# Shaping a nanobody against ParE

The target is the plasmid stabilization system protein ParE from Myxococcia: MIHLELHPGAAQEVDAIIDWYEDQREGLGAEFLAQLRRDLQSITENPRTNPPWPGARTRALDVRRFIMERFPFVLPYVMREDLVVVLAIAHVRRRPGYWLERAKPPRRR

The starting binder is a 121-residue nanobody: QVQLVESGGGLVQAGGSLRLSCAASGFTSDVWRMEWYRQAPGKEREGVAAISSDGHGTRYADSVKGRFTISRDNAKNTVYLQMNSLKPEDTAVYYCNVIVQGRDEPLQDYWGQGTQVTVSA

In silico complex, binder last:
Amino acid sequence: MIHLELHPGAAQEVDAIIDWYEDQREGLGAEFLAQLRRDLQSITENPRTNPPWPGARTRALDVRRFIMERFPFVLPYVMREDLVVVLAIAHVRRRPGYWLERAKPPRRR
Amino acid sequence: QVQLVESGGGLVQAGGSLRLSCAASGFTSDVWRMEWYRQAPGKEREGVAAISSDGHGTRYADSVKGRFTISRDNAKNTVYLQMNSLKPEDTAVYYCNVIVQGRDEPLQDYWGQGTQVTVSA
């Protein structure tokens, strides 16, 4: 069974994005969250079908990307066995790869 | 098994105050946000107040601005709604809704059972 989690940085980004959209229009953050939930489910259903993130370092880390529907965000993620870790909710205008350090496995438990 | 327990509801005269609590347990993520909703008889459920996971983002419905204050105590995993200057139109069942981020089944929302607030004229 495929499990999914958000890296803590991605979780904080979700929180900030919801607040930003609610400041623009009441209810828009809720629409963003609903779309994000659908997109995360889509990743979980077929995690190996999404294209790799271009670039030598991201390919070496096997980072894949999912382009969010209706909102200008891209979801870089990695797989660790049956776990999908979404590294970021990255706005398309942000510097690509700012989340790369998040792709490293967590240090010892 | 996330559990949410609301408390602090009751009967109060107009102009009075109540403090609602929502204690959350059963999750390990430090990133979670909460909203208070209310539903009066015959009306649709409406958002009342929201607070972000770090406590910096607070938002209020226009009908409660200046009277209600949302706050959180992350050491107790508890969010509060201080309701002052209560009016009869604040009468409703108040619900907490928690969105847990970053763990298995991220962005799942959970609802409490609700606590009745009744404001008499």

Residues are numbered sequentially along each chain, without an antibody scheme. The site on ParE combines an N-terminal strand (H3 to L6), an acidic helical face (D15, D19, E22, D23) and a leucine-rich helical patch (L33, L36, L40) around R37. At the start, the binder's R33 and R59 form salt bridges to the acidic face, while CDR3 reaches the strand and the leucines. All structures and binding effects here are computed, not measured, and may be mistaken.

Each step modifies the template, meaning the best design so far.

## 1. R103G + D104R

In CDR3, R103 only grazes ParE's L4 and E5, and D104 its H3 and L4. The swaps improve predicted target engagement, and both enter the template.

G103 makes a backbone-to-backbone hydrogen bond with ParE's L6, while R104 forms a salt bridge to its E5 and rests against its L83. Glycine may let the backbones approach, and arginine suits the nearby acid, but their contributions cannot be separated.

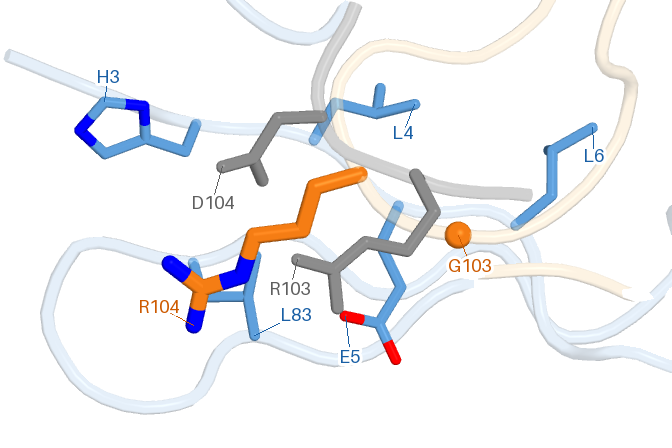
R103G + D104R near ParE's H3 to L6 and L83, with old side chains gray, new ones orange and target residues blue. The close-ups each come from a single predicted structure, whose polar contacts are dashed; the text goes by what most predictions agree on, which may be fewer bonds.

## 2. S52L

S52 in CDR2 lies at the edge of contact with ParE's D15 and D19. Leucine is predicted to weaken binding greatly.

No reliable pose emerges. Plausibly, a greasy side chain screens these carboxylates from water without offering a hydrogen bond in return.

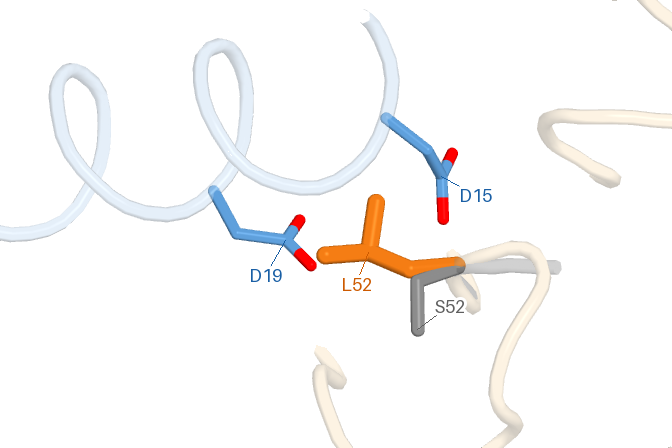
S52L laid onto the template's pose, beside ParE's D15 and D19.

## 3. S52K + G103A

S52 sits by the acidic helix, and G103 bonds to the backbone of ParE's L6. With both swaps in place, modelled binding is far weaker than the template's.

The complex cannot be placed with confidence. Lysine might fit poorly despite its favorable charge, or alanine might hinder the backbone pairing.

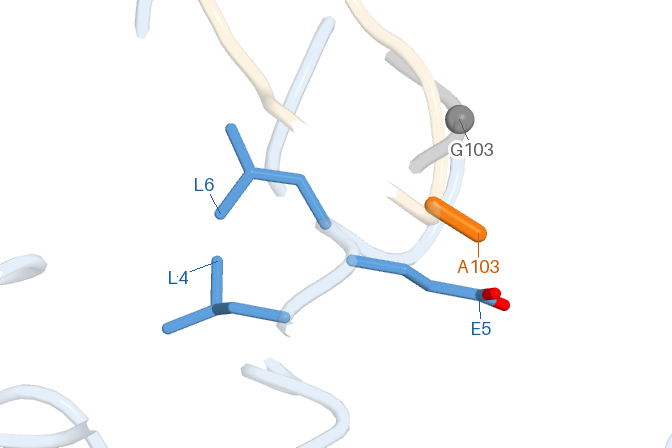
G103A laid onto the template's pose, near ParE's L4, E5 and L6.

## 4. D30E + Q101Y

D30 in CDR1 has no lasting target contact, while Q101 in CDR3 touches ParE's A11 and hydrogen-bonds to its D15. The prediction is a large improvement, and this becomes the template.

Y101 keeps the hydrogen bond and lies against ParE's L6, A11, V14 and D15. The pose shifts, pairing G103 with the target's L4 and bringing R104 onto its M1 and S52 onto its D15. Tyrosine's ring and hydroxyl suit this mixed surface and probably explain the gain, since E30 still makes no steady contact, though the pair does not isolate it.

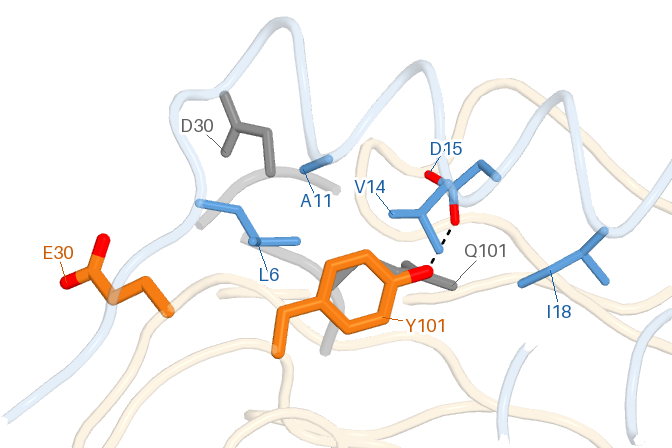
D30E + Q101Y, with ParE's L6, A11, V14, D15 and I18.

## 5. P106E + L107E

In CDR3, P106 rests on ParE's L4, L40 and T44, and L107 on its L33, L36, R37 and L40. The pair sharply reduces predicted affinity.

There is no dependable pose to inspect, but burying carboxylates among leucines should be costly.

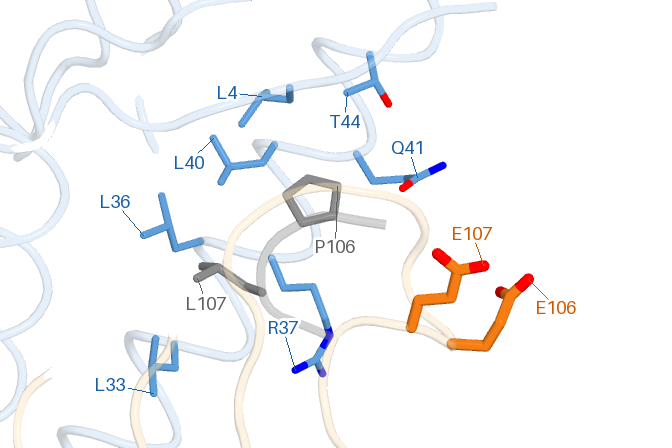
P106E + L107E laid onto the template's pose, near ParE's L4, L33, L36, R37 and L40.

## 6. L107G + D109K

L107 covers the leucine patch, while D109, further along CDR3, has no steady partner. Computed target engagement falls far below the template's.

G107 merely brushes ParE's R37, and K109 its L33. Lost hydrophobic packing is the likeliest cause, although the charge reversal may contribute.

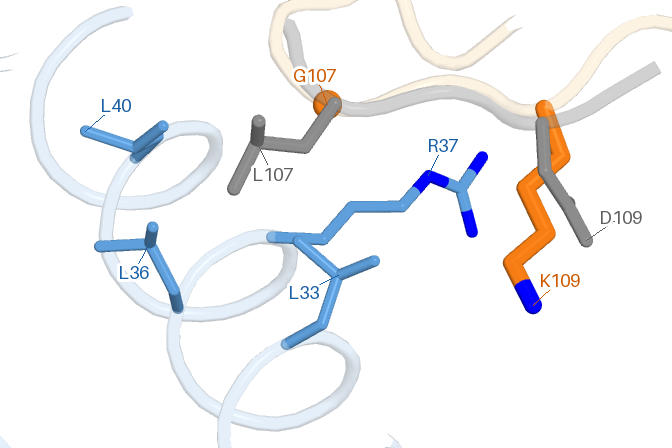
L107G + D109K beside ParE's L33, L36, R37 and L40.

## 7. E105S + D109S

Of these CDR3 acids, E105 skims ParE's Q41 and D109 holds no stable contact. The swaps have essentially no effect on predicted binding, and the template stays.

The serines are just as peripheral, suggesting that neither acid contributes much.

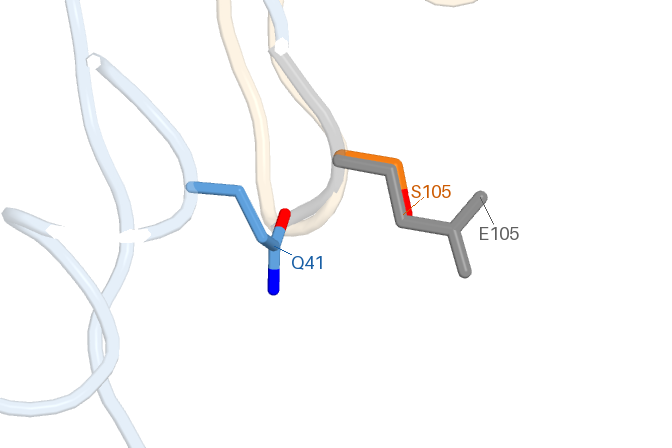
E105S beside ParE's Q41.

## 8. D54H + P106L

D54 in CDR2 sits near the like charge of ParE's D15, and P106 contacts the target's L4, L40 and T44. With these swaps, binding is expected to be much weaker.

H54 touches ParE's Q12, and L106 its L4 and L6, while G103 loses its backbone bond. Disturbing CDR3 probably outweighs any relief of repulsion.

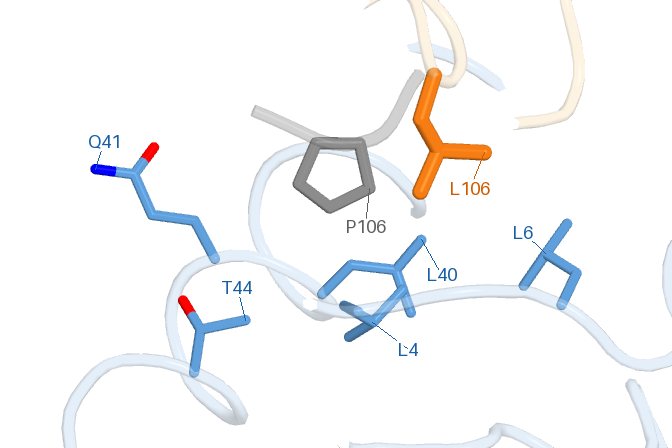
P106L among ParE's L4, L6, L40, Q41 and T44.

## 9. G103Q

G103 pairs with the backbone of ParE's L4. Glutamine is a large predicted regression from the template.

The pose moves, Q103 scarcely reaches the target's L4 and E5, and S53 loses a hydrogen bond to its D15. Strand pairing may need glycine's small size or its backbone freedom.

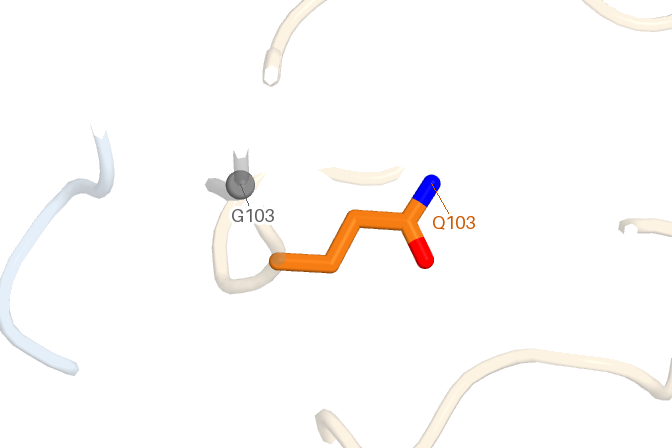
G103Q, with the old binder laid onto the new pose and no target residue close enough to draw.

## 10. S53H + P106T

S53 in CDR2 hydrogen-bonds to ParE's D15, while P106 spans the target's L4 and L40. The combination strongly lowers computed affinity.

H53 keeps the bonding, but in a shifted pose T106 moves to ParE's L6, which Y101 no longer touches. That points tentatively to the loss of proline.

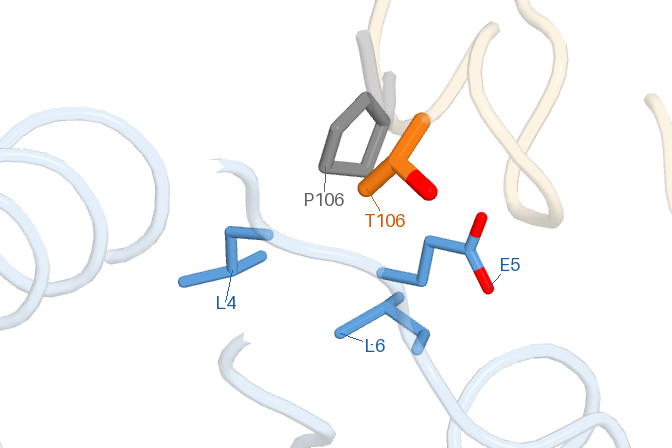
P106T near ParE's L4, E5 and L6, with the old binder laid onto the new pose.

## 11. P106V

Here only the proline against ParE's L4, L40 and T44 changes. Predicted engagement is greatly reduced.

The pose shifts, and V106 contacts the target's L4 and L6, leaving the helix. Hydrophobicity alone seems insufficient; proline's ring probably shapes the loop to reach both strand and helix.

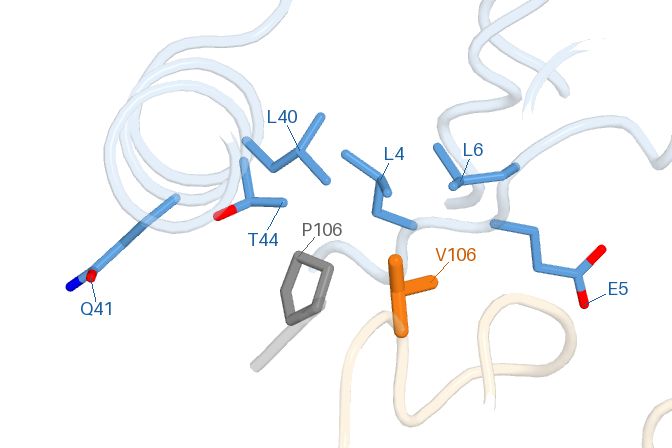
P106V with ParE's L4, L6, L40 and T44.

## 12. S53K + R104Y

S53 bonds to ParE's D15, and R104 lies along its M1 and H3. The swaps weaken modelled binding.

Y104 still covers the target's M1 and H3 and adds I2, but K53 hardly touches its D15. Losing serine's hydrogen bonds is the more apparent cost.

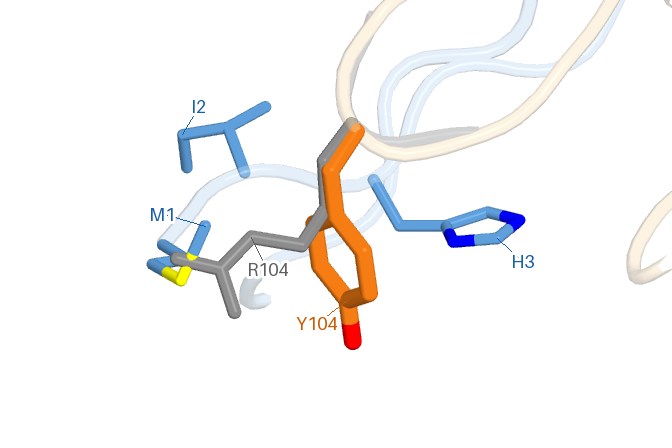
R104Y against ParE's M1, I2 and H3.

## 13. S53R + E105H

S53 is hydrogen-bonded to ParE's D15, whereas E105 only grazes its Q41. With both replaced, predicted binding is far weaker.

H105 remains marginal, and R53 gives up the bonds to the target's D15. Opposite charge apparently cannot substitute for close hydrogen-bond geometry.

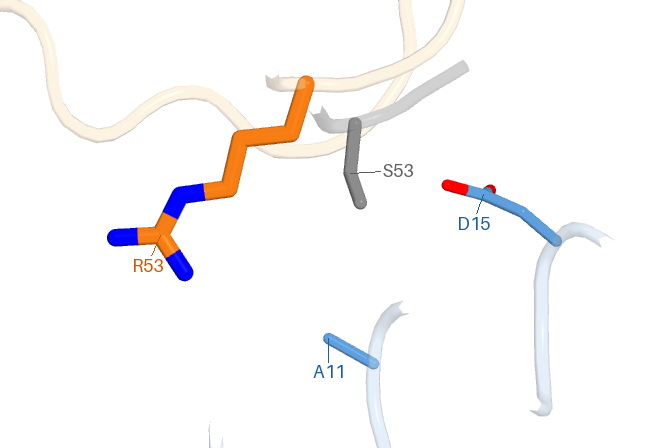
S53R near ParE's A11 and D15.

## 14. Y101V

Y101 covers ParE's L6, A11, V14 and D15, hydrogen-bonding to the last. Valine is a computed step back from the template.

V101 retains only the target's A11 and V14, the pose shifts, and G103 loses its strand pairing. Tyrosine's reach and hydroxyl likely both matter.

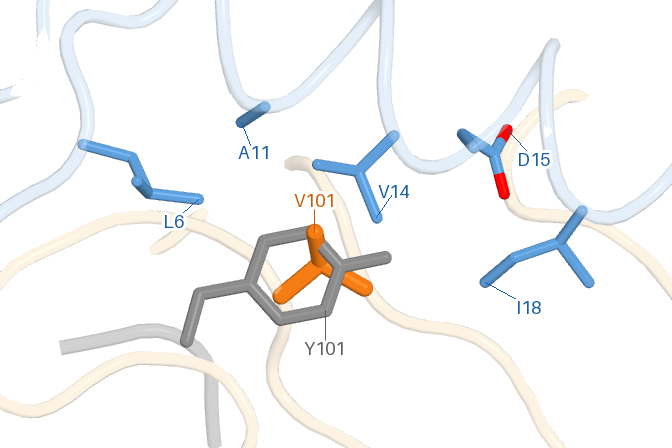
Y101V with ParE's L6, A11, V14, D15 and I18.

## 15. Y101G + P106R

Y101 links ParE's strand to its acidic helix, and P106 links that strand to the leucine patch. These swaps cut predicted affinity severely.

No trustworthy pose remains. Removing the aromatic ring and putting a charge among leucines could each be responsible.

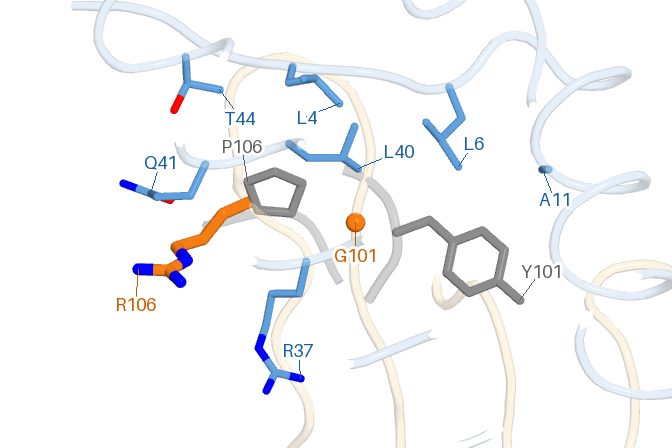
Y101G + P106R laid onto the template's pose, near ParE's L4, L6, A11 and L40.

## 16. L107D

L107 nestles against ParE's L33, L36, R37 and L40. Aspartate greatly reduces modelled engagement.

D107 makes a backbone hydrogen bond to the target's R37, but no salt bridge, and the packing disappears. Despite the nearby arginine, this spot appears to need a hydrophobic side chain.

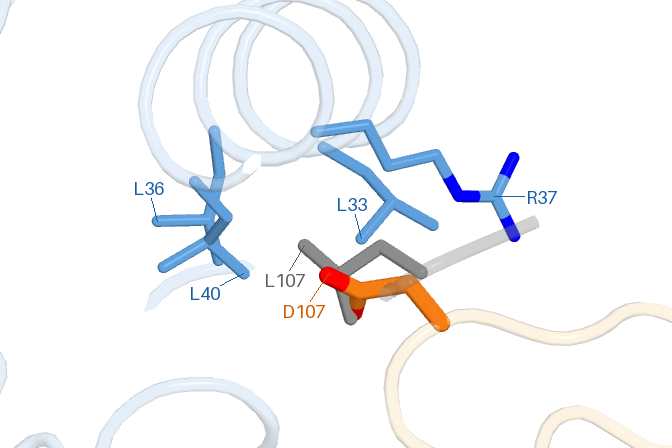
L107D beside ParE's L33, L36, R37 and L40.

## 17. G103S

G103 holds the backbone of ParE's L4. With serine there, expected binding is much weaker than the template's.

S103 loses that bond, Y101 leaves the target's L6, and R104 leaves its M1. Even a small side chain seems to upset the strand pairing.

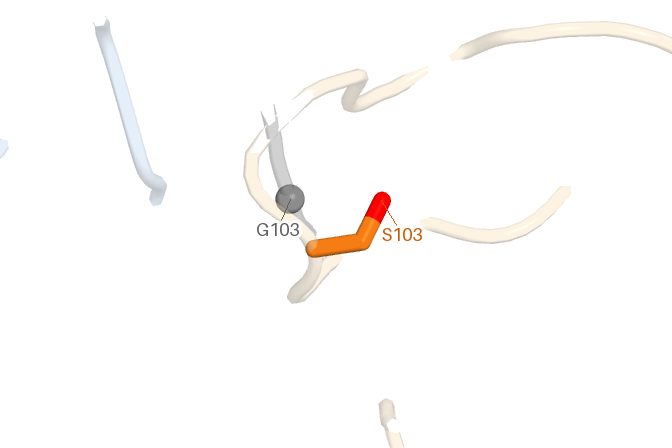
G103S, with the old binder laid onto the new pose and no target residue near enough to show.

## 18. S52H

S52 rests against ParE's D15. Histidine is a predicted improvement on the template and is kept.

H52 contacts the target's D15 and D19 and hydrogen-bonds to the latter, while the binder's D54 no longer sits close to ParE's D15. Set against leucine's result, this suggests there is room for a larger residue with suitable polar chemistry.

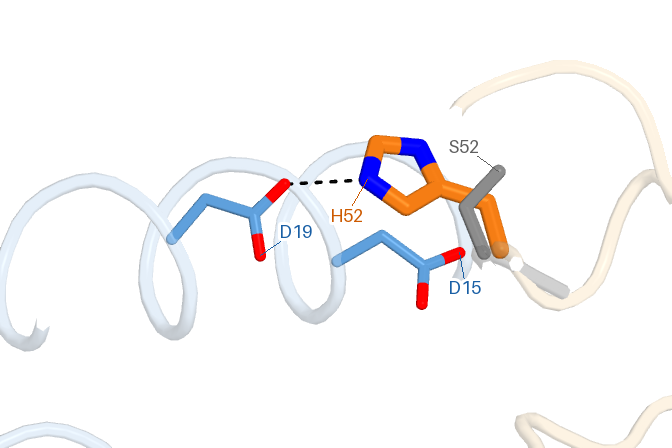
S52H beside ParE's D15 and D19.

## The resulting design

The best design carries D30E + S52H + Q101Y + R103G + D104R. It has a confidently modelled interface and is predicted to bind far better than the start.

Its sequence is: QVQLVESGGGLVQAGGSLRLSCAASGFTSEVWRMEWYRQAPGKEREGVAAIHSDGHGTRYADSVKGRFTISRDNAKNTVYLQMNSLKPEDTAVYYCNVIVYGGREPLQDYWGQGTQVTVSA

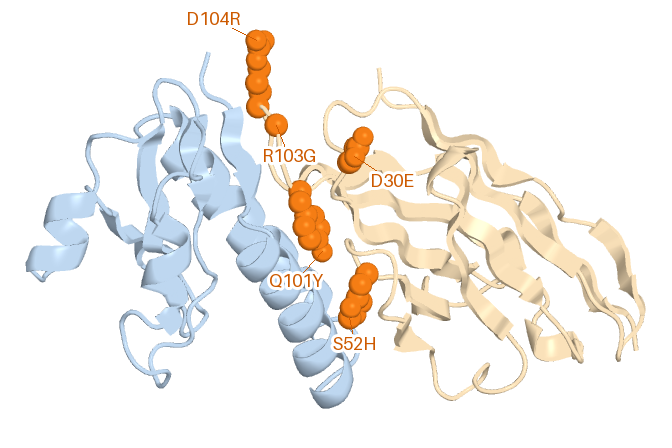
The final complex, with ParE pale blue, the binder pale orange and side chains that differ from the start as orange spheres.

## What ParE wants from a binder

Along the acidic helix, the predictions favor well-placed hydrogen bonds, from the binder's H52 to ParE's D19 and from its S53 and Y101 to ParE's D15. The tyrosine also supplies broad packing. The binder's R33 and R59 add salt bridges, though neither is varied here.

In CDR3, they favor glycine at 103 for strand pairing, proline at 106 to span the target's L4 and L40, and leucine at 107 for the hydrophobic patch. R104 lies along ParE's N-terminus, while binder positions 105 and 109 tolerate serine.

The predictions argue against leucine at binder position 52, any side chain at 103, a smaller residue at 101, replacing proline at 106, and an acid at 107. Long basic residues at 53 and glycine at 107 also look unfavorable, although they appear only alongside other swaps.